# Side-chain recognition between a nanobody and FliT

The target is the flagellar protein FliT from *Stenotrophomonas*.

Target sequence: MDYEKLRDHFDVLAQQVVHDATSLGEHERKQKLLEMHQLVDRIVEVVPDHDDQASILCRLEDLVYRANSAINAAEQLENLRKKSALAYGWSLYAD

Starting nanobody, numbered sequentially rather than by an antibody scheme: EVQLLESGGGEVQPGGSLRLSCAASGFILSKSMMSWYRQAPGKQREWVSVIMVGANTVYAESVKGRFTISRDNAKNTLYLQMSSLRAEDTAVYYCVRLLKSSGDSSGDVIFYWGQGTLVTVKP

A model of the two together, with the target as the first chain:
Amino acid sequence: MDYEKLRDHFDVLAQQVVHDATSLGEHERKQKLLEMHQLVDRIVEVVPDHDDQASILCRLEDLVYRANSAINAAEQLENLRKKSALAYGWSLYAD
Amino acid sequence: EVQLLESGGGEVQPGGSLRLSCAASGFILSKSMMSWYRQAPGKQREWVSVIMVGANTVYAESVKGRFTISRDNAKNTLYLQMSSLRAEDTAVYYCVRLLKSSGDSSGDVIFYWGQGTLVTVKP
Repeated sequence: MDYEKLRDHFDVLAQQVVHDATSLGEHERKQKLLEMHQLVDRIVEVVPDHDDQASILCRLEDLVYRANSAINAAEQLENLRKKSALAYGWSLYAD
Repeated sequence: EVQLLESGGGEVQPGGSLRLSCAASGFILSKSMMSWYRQAPGKQREWVSVIMVGANTVYAESVKGRFTISRDNAKNTLYLQMSSLRAEDTAVYYCVRLLKSSGDSSGDVIFYWGQGTLVTVKP
């Protein structure tokens, strides 16, 4: 597989997850992150042999880290909304 | 403060083996991409190997099959096991930590360098 095709596919997924995690459902977030990990494994095998190989790989792994962070932030926000909804419902019953 | 302290360099005969160590402090080594670079006299620094946070390893073609990068997370230490050493492997070897400077694709990668350890392969 061509390095440039794999890189382009990875970049599309990274943009979707890093910037739009809250617009994705929980299952979709997990599937896209898994696909990013799988693409990293494939890119490792075909990264071009030139002076900046470590920098290329560092950028890929940083985007995986940021994607995971965006997913965690989206989950934390969803949990806070659920906790607030339960607290409001309890207050209504306690009248 | 980040510190990278290399050791294990020395003189060795062709075909010999050495293990380089890099003790890291100020960060959790297993949560960073780590690399070895080398610089022979009169030459530019040359990438040797990288170990990714996810544990994938990648090697320069010139050392593939002869060198092994690894880490010991309990000791916060990076290693380079070198075997089948040749005269052209003579260089100062550097332990390197890599970080991305920003969260987008345009950010620079920042390199934190150790002091280096000299490996000399004698004829």

All structures and binding outcomes here are predictions, with no experimental measurements behind them.

## Trial 1. Valine 53 to aspartate

The starting nanobody is the first reference, the design each mutation must beat. Its Val53, in CDR2, rests against target Glu61 and forms a backbone hydrogen bond to it. Owing to the aspartate, the predicted complex weakens greatly. No reliable pose emerges, plausibly because neighbouring carboxylates repel.

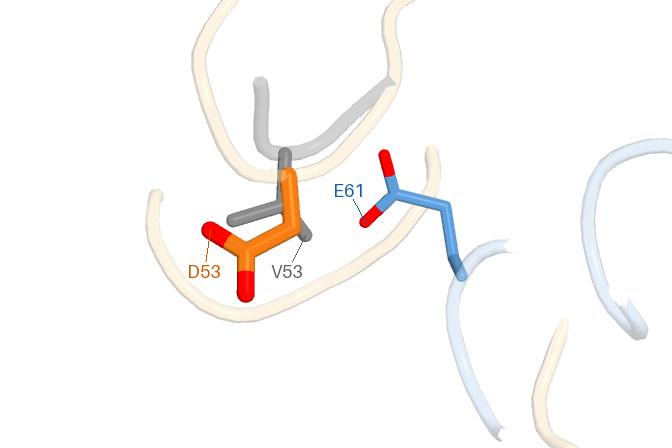
Valine 53 to aspartate beside target Glu61, with the old side chain gray, the new one orange and target residues blue. Dashes in these pictures mark polar contacts in a single prediction; only those that persist from model to model count as bonds in the text.

## Trial 2. Glycine 54 to threonine

Gly54 of CDR2 also hydrogen-bonds to target Glu61 through its backbone. Built from the reference, the threonine variant is the stronger predicted binder and replaces it. Thr54 makes the same bond, so the contacts leave the gain unexplained; it may restrain a flexible loop.

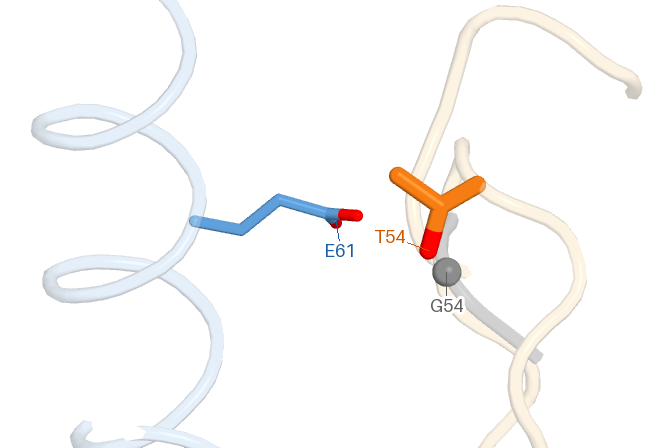
Glycine 54 to threonine, with target Glu61.

## Trial 3. Valine 109 to tyrosine

In CDR3, Val109 lies against target Ser55, Cys58 and Arg59. The tyrosine variant is expected to bind far worse, and valine stays. The nanobody can no longer be placed with confidence, suggesting too little room for a phenol ring.

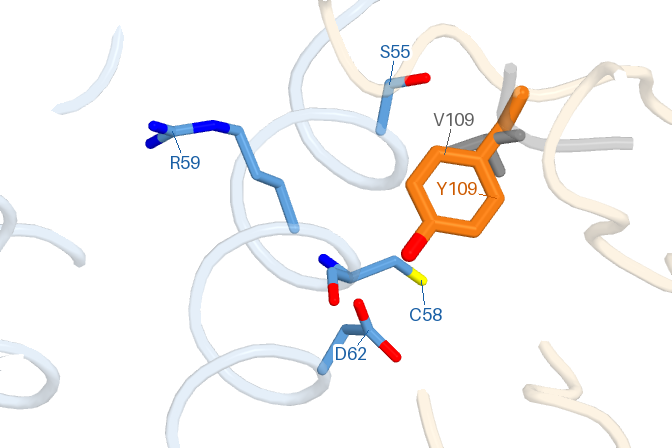
Valine 109 to tyrosine, with target Ser55, Cys58, Arg59 and Asp62.

## Trial 4. Glycine 103 to aspartate

Gly103 of CDR3 makes a backbone hydrogen bond to target Arg66. By the model's reckoning, the aspartate variant binds about as well as the reference, which stands. Asp103 has no lasting target contact, so the bond appears dispensable.

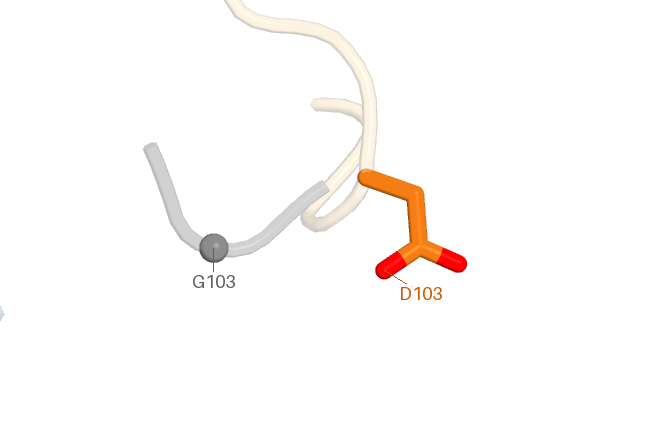
Glycine 103 to aspartate, the old binder overlaid on the new pose, with no target residue near enough to draw.

## Trial 5. Leucine 98 to isoleucine

Leu98 of CDR3 touches target Ala54 and Cys58. With isoleucine, the modelled complex weakens, so leucine remains. Ile98 reaches only Cys58, while target Arg59 loses a hydrogen bond with binder Gly107 and contact with binder Val109. Branching nearer the backbone may disturb the loop's seating.

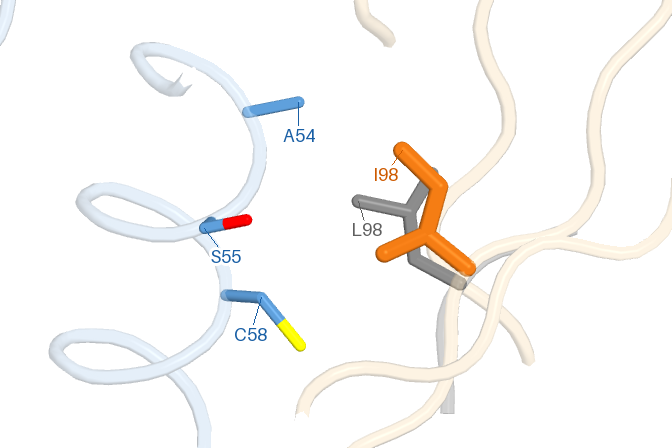
Leucine 98 to isoleucine, with target Ala54, Ser55 and Cys58.

## Trial 6. Glycine 103 to glutamate

Binder Gly103 still bonds to target Arg66 in the reference. The glutamate variant built from it is predicted to be neither stronger nor weaker, and is set aside. The backbone bond survives and binder Ser105 gains contact with target Leu63, apparently adding little.

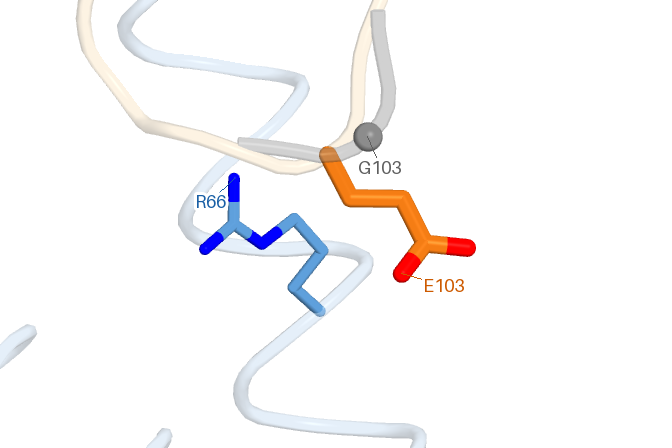
Glycine 103 to glutamate, with target Arg66.

## Trial 7. Leucine 98 to phenylalanine

This mutation puts a ring where binder Leu98 meets target Ala54 and Cys58. The variant is computed to bind far worse and is dropped. It has no dependable pose; leucine's shape probably matters here, beyond its hydrophobicity.

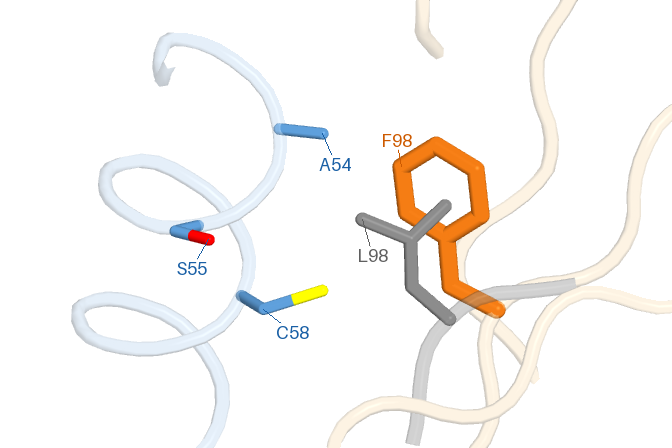
Leucine 98 to phenylalanine, with target Ala54, Ser55 and Cys58.

## Trial 8. Asparagine 56 to tyrosine

In the reference, Asn56 of CDR2 only grazes target Asp41. By the model's reckoning, the tyrosine variant is a far stronger binder, and it becomes the reference.

Tyr56 lies against target His37 and hydrogen-bonds to both that residue's backbone and target Asp41. The pose shifts: binder Trp47 gains target Val44 and Leu57, and binder Met52 gains target Val40. In exchange, binder Thr54 loses its bond to target Glu61, and binder Leu98 leaves target Ala54 and Cys58. Tyrosine's longer reach and the added hydrophobic packing likely outweigh these losses.

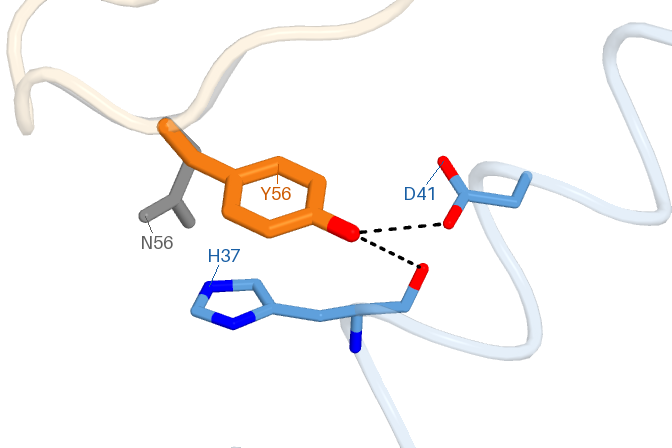
Asparagine 56 to tyrosine, with target His37 and Asp41 and the old binder overlaid on the new pose.

## Trial 9. Methionine 52 to phenylalanine

Met52 of CDR2 now contacts target Val40, Glu61 and Val64. Owing to the phenylalanine, the predicted complex strengthens, and the mutation is carried forward. Phe52 keeps those partners and adds target Leu60. A rigid ring seems to fill this largely nonpolar patch better than a flexible thioether.

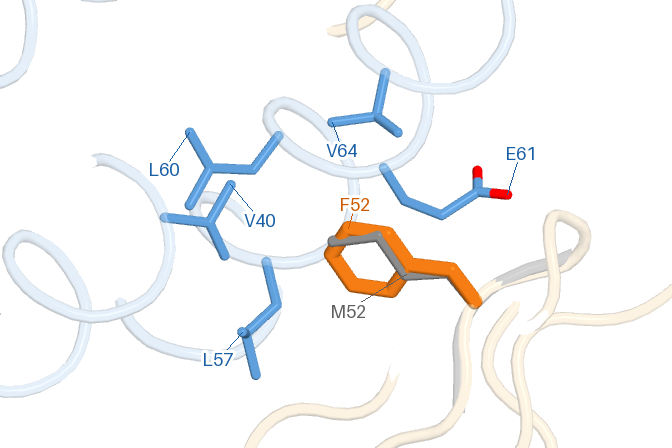
Methionine 52 to phenylalanine, with target Val40, Leu57, Leu60, Glu61 and Val64.

## Trial 10. Phenylalanine 111 to methionine

Phe111 of CDR3 leans on target Ala54. Made from the reference, the methionine variant has much the same predicted affinity and is not kept. Met111 covers the same alanine, so this contact apparently needs no ring.

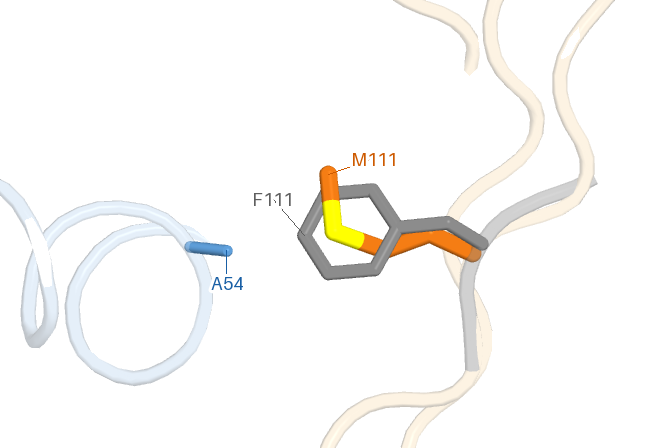
Phenylalanine 111 to methionine, with target Ala54.

## Trial 11. Valine 109 to isoleucine

Binder Val109 now sits against target Ala54, Ser55 and Cys58. The isoleucine variant is expected to bind about as well, leaving the reference unchanged. Ile109 holds the same partners, and binder Leu98 regains target Cys58. An extra carbon seems to fit without benefit.

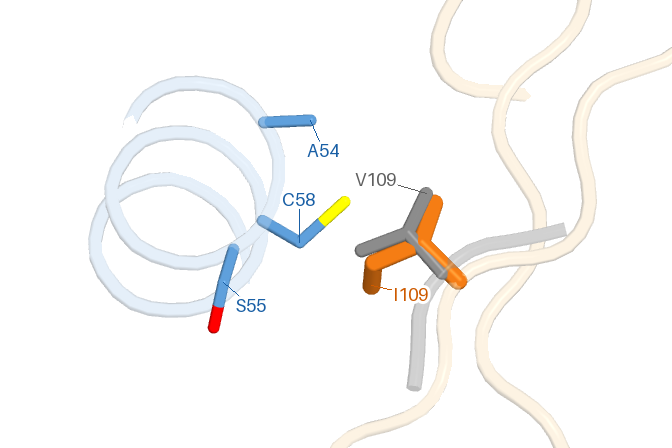
Valine 109 to isoleucine, with target Ala54, Ser55 and Cys58.

## Trial 12. Serine 105 to proline

Ser105 of CDR3 has no persistent contact with the target. The model rates the proline variant roughly level with the reference, so serine stays. Pro105 brushes target Asp62 and Arg66, probably too lightly to matter.

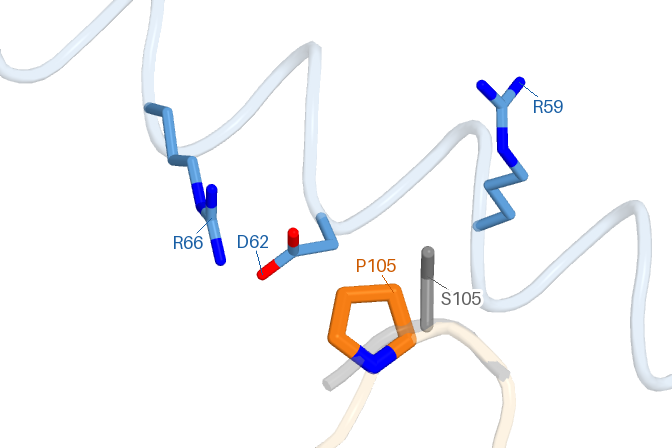
Serine 105 to proline, with target Arg59, Asp62 and Arg66.

## Trial 13. Phenylalanine 111 to tryptophan

A larger ring replaces binder Phe111 against target Ala54. With tryptophan, the modelled complex holds about as before, and the reference stands. Trp111 finds no partner beyond that alanine, so its extra surface presumably goes unused.

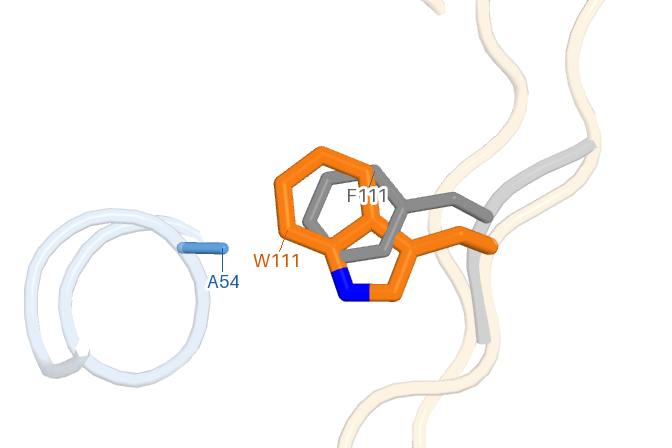
Phenylalanine 111 to tryptophan, with target Ala54.

## Trial 14. Threonine 54 to leucine

Binder Thr54 now rests on target Tyr65 and Asn68. Derived from the reference, the leucine variant is the weaker predicted binder and is discarded. Leu54 keeps both partners and binder Val50 gains target Leu57, but binder Phe52 loses target Val64. The added bulk may unseat that ring.

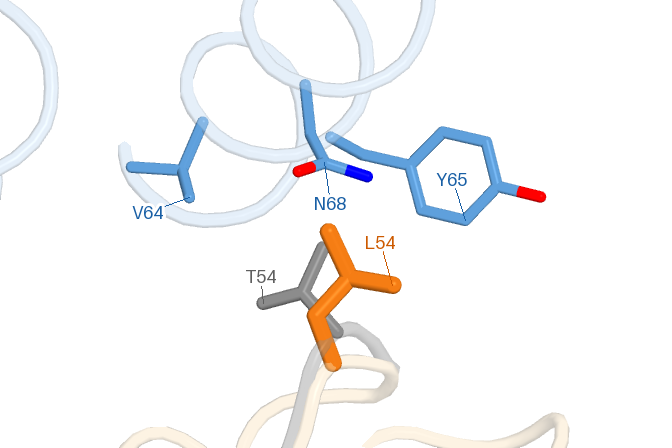
Threonine 54 to leucine, with target Val64, Tyr65 and Asn68.

## Trial 15. Leucine 29 to valine

Leu29 of CDR1 makes no sustained target contact. The valine variant is computed to bind about as well and is not adopted. Val29 is equally unengaged, which likely explains the indifference.

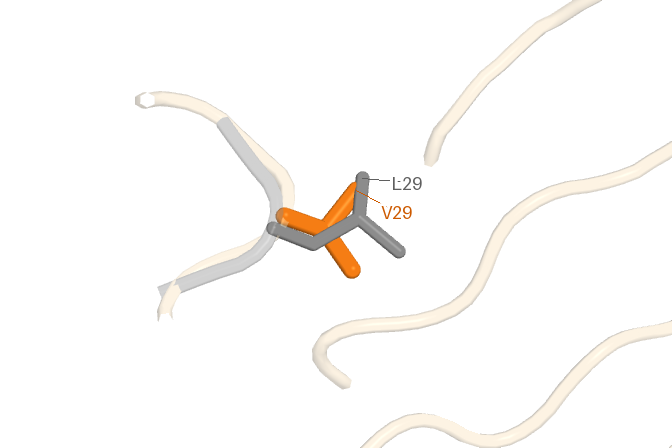
Leucine 29 to valine, with no target residue near enough to draw.

## Trial 16. Tyrosine 56 to threonine

Binder Tyr56 hydrogen-bonds to target Asp41 and the backbone of target His37. By the model's reckoning, the threonine variant binds more weakly, so tyrosine stays. Thr56 merely skims target His37 and Val64, and binder Phe52 loses target Val40. Threonine retains a hydroxyl but seemingly cannot deliver it far enough.

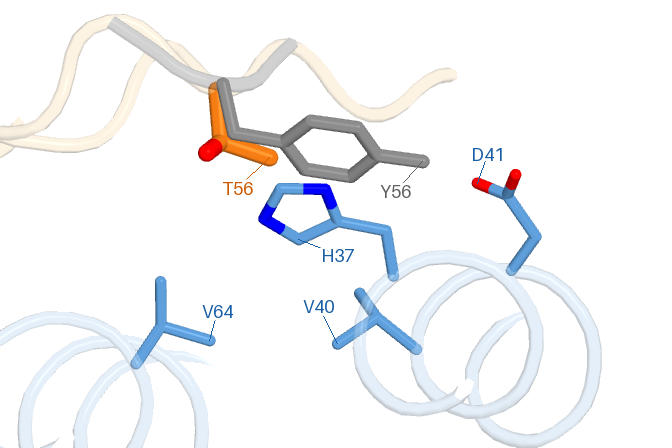
Tyrosine 56 to threonine, with target His37, Val40, Asp41 and Val64.

## Trial 17. Serine 105 to leucine

Binder Ser105, which lacks a regular target partner, receives a hydrophobic side chain. The predicted complex stays about as strong, and the reference is retained. Leu105 finds no steady partner either, suggesting that it has nothing to pack against.

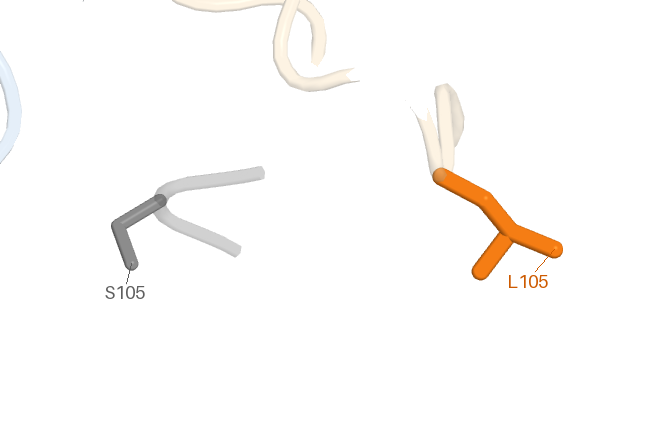
Serine 105 to leucine, the old binder overlaid on the new pose, with no target residue near enough to draw.

## Trial 18. Methionine 33 to leucine

Met33 of CDR1 spans target Leu57, Cys58 and Glu61. Built from the reference, the leucine variant is modelled as neither stronger nor weaker, and methionine remains. Leu33 keeps Cys58 and Glu61 but gives up Leu57, a contact that appears expendable from this position.

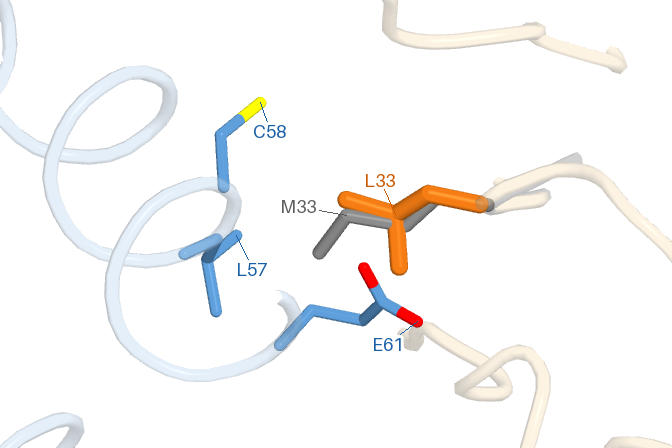
Methionine 33 to leucine, with target Leu57, Cys58 and Glu61.

## Trial 19. Phenylalanine 52 to histidine

Binder Phe52 nestles among target Val40, Leu60, Glu61 and Val64. The histidine variant is predicted to bind far worse and is rejected. No trustworthy pose results; the smaller, polar imidazole is probably costly to bury among aliphatic side chains.

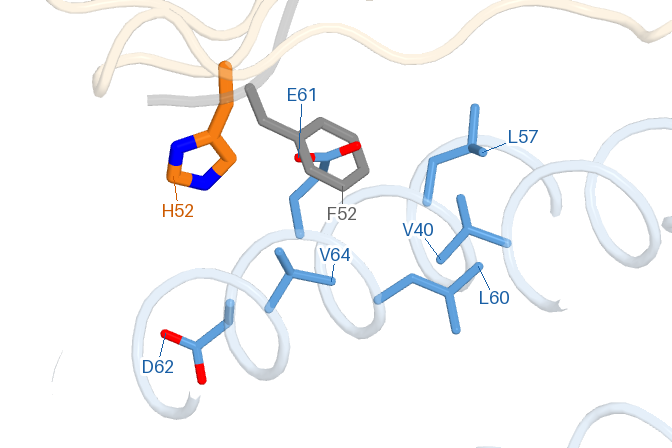
Phenylalanine 52 to histidine, with target Val40, Leu57, Leu60, Glu61, Asp62 and Val64.

## The final design and what FliT favors

The best design combines glycine 54 to threonine, asparagine 56 to tyrosine and methionine 52 to phenylalanine, and is predicted to bind far better than the starting nanobody.

Final sequence: EVQLLESGGGEVQPGGSLRLSCAASGFILSKSMMSWYRQAPGKQREWVSVIFVTAYTVYAESVKGRFTISRDNAKNTLYLQMSSLRAEDTAVYYCVRLLKSSGDSSGDVIFYWGQGTLVTVKP

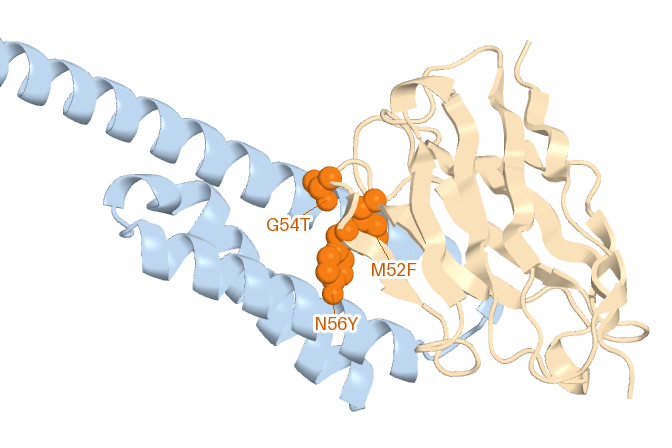
The final complex, with the target pale blue, the binder pale orange and side chains that differ from the start as orange spheres.

On this helical surface, the predictions favor an interface led by CDR2. Binder position 52 suits a nonpolar ring among target Val40, Leu60 and Val64. Position 56 suits tyrosine, long enough to hydrogen-bond with target His37 and Asp41. Between them, valine at 53 lies against target Glu61 and Tyr65, and compact threonine is preferred at 54.

Hydrophobic binder residues support this core: methionine or leucine at 33, valine or isoleucine at 109, and phenylalanine, methionine or tryptophan at 111. In the framework, Trp47 covers target Val44, Gln53 and Leu57, and Lys64 forms a salt bridge with target Glu45, although the binder's own Glu61 places a like charge nearby. These framework positions are untested, while the mutations tried at binder positions 29, 103 and 105 make little difference.

The predictions disfavor histidine at binder position 52, leucine's bulk at 54 and a short side chain at 56. In trials preceding the pose shift, they also penalize an acid at 53 beside target Glu61, isoleucine at 98, and aromatic rings at 98 or 109, where the fit around target Cys58 appears tight.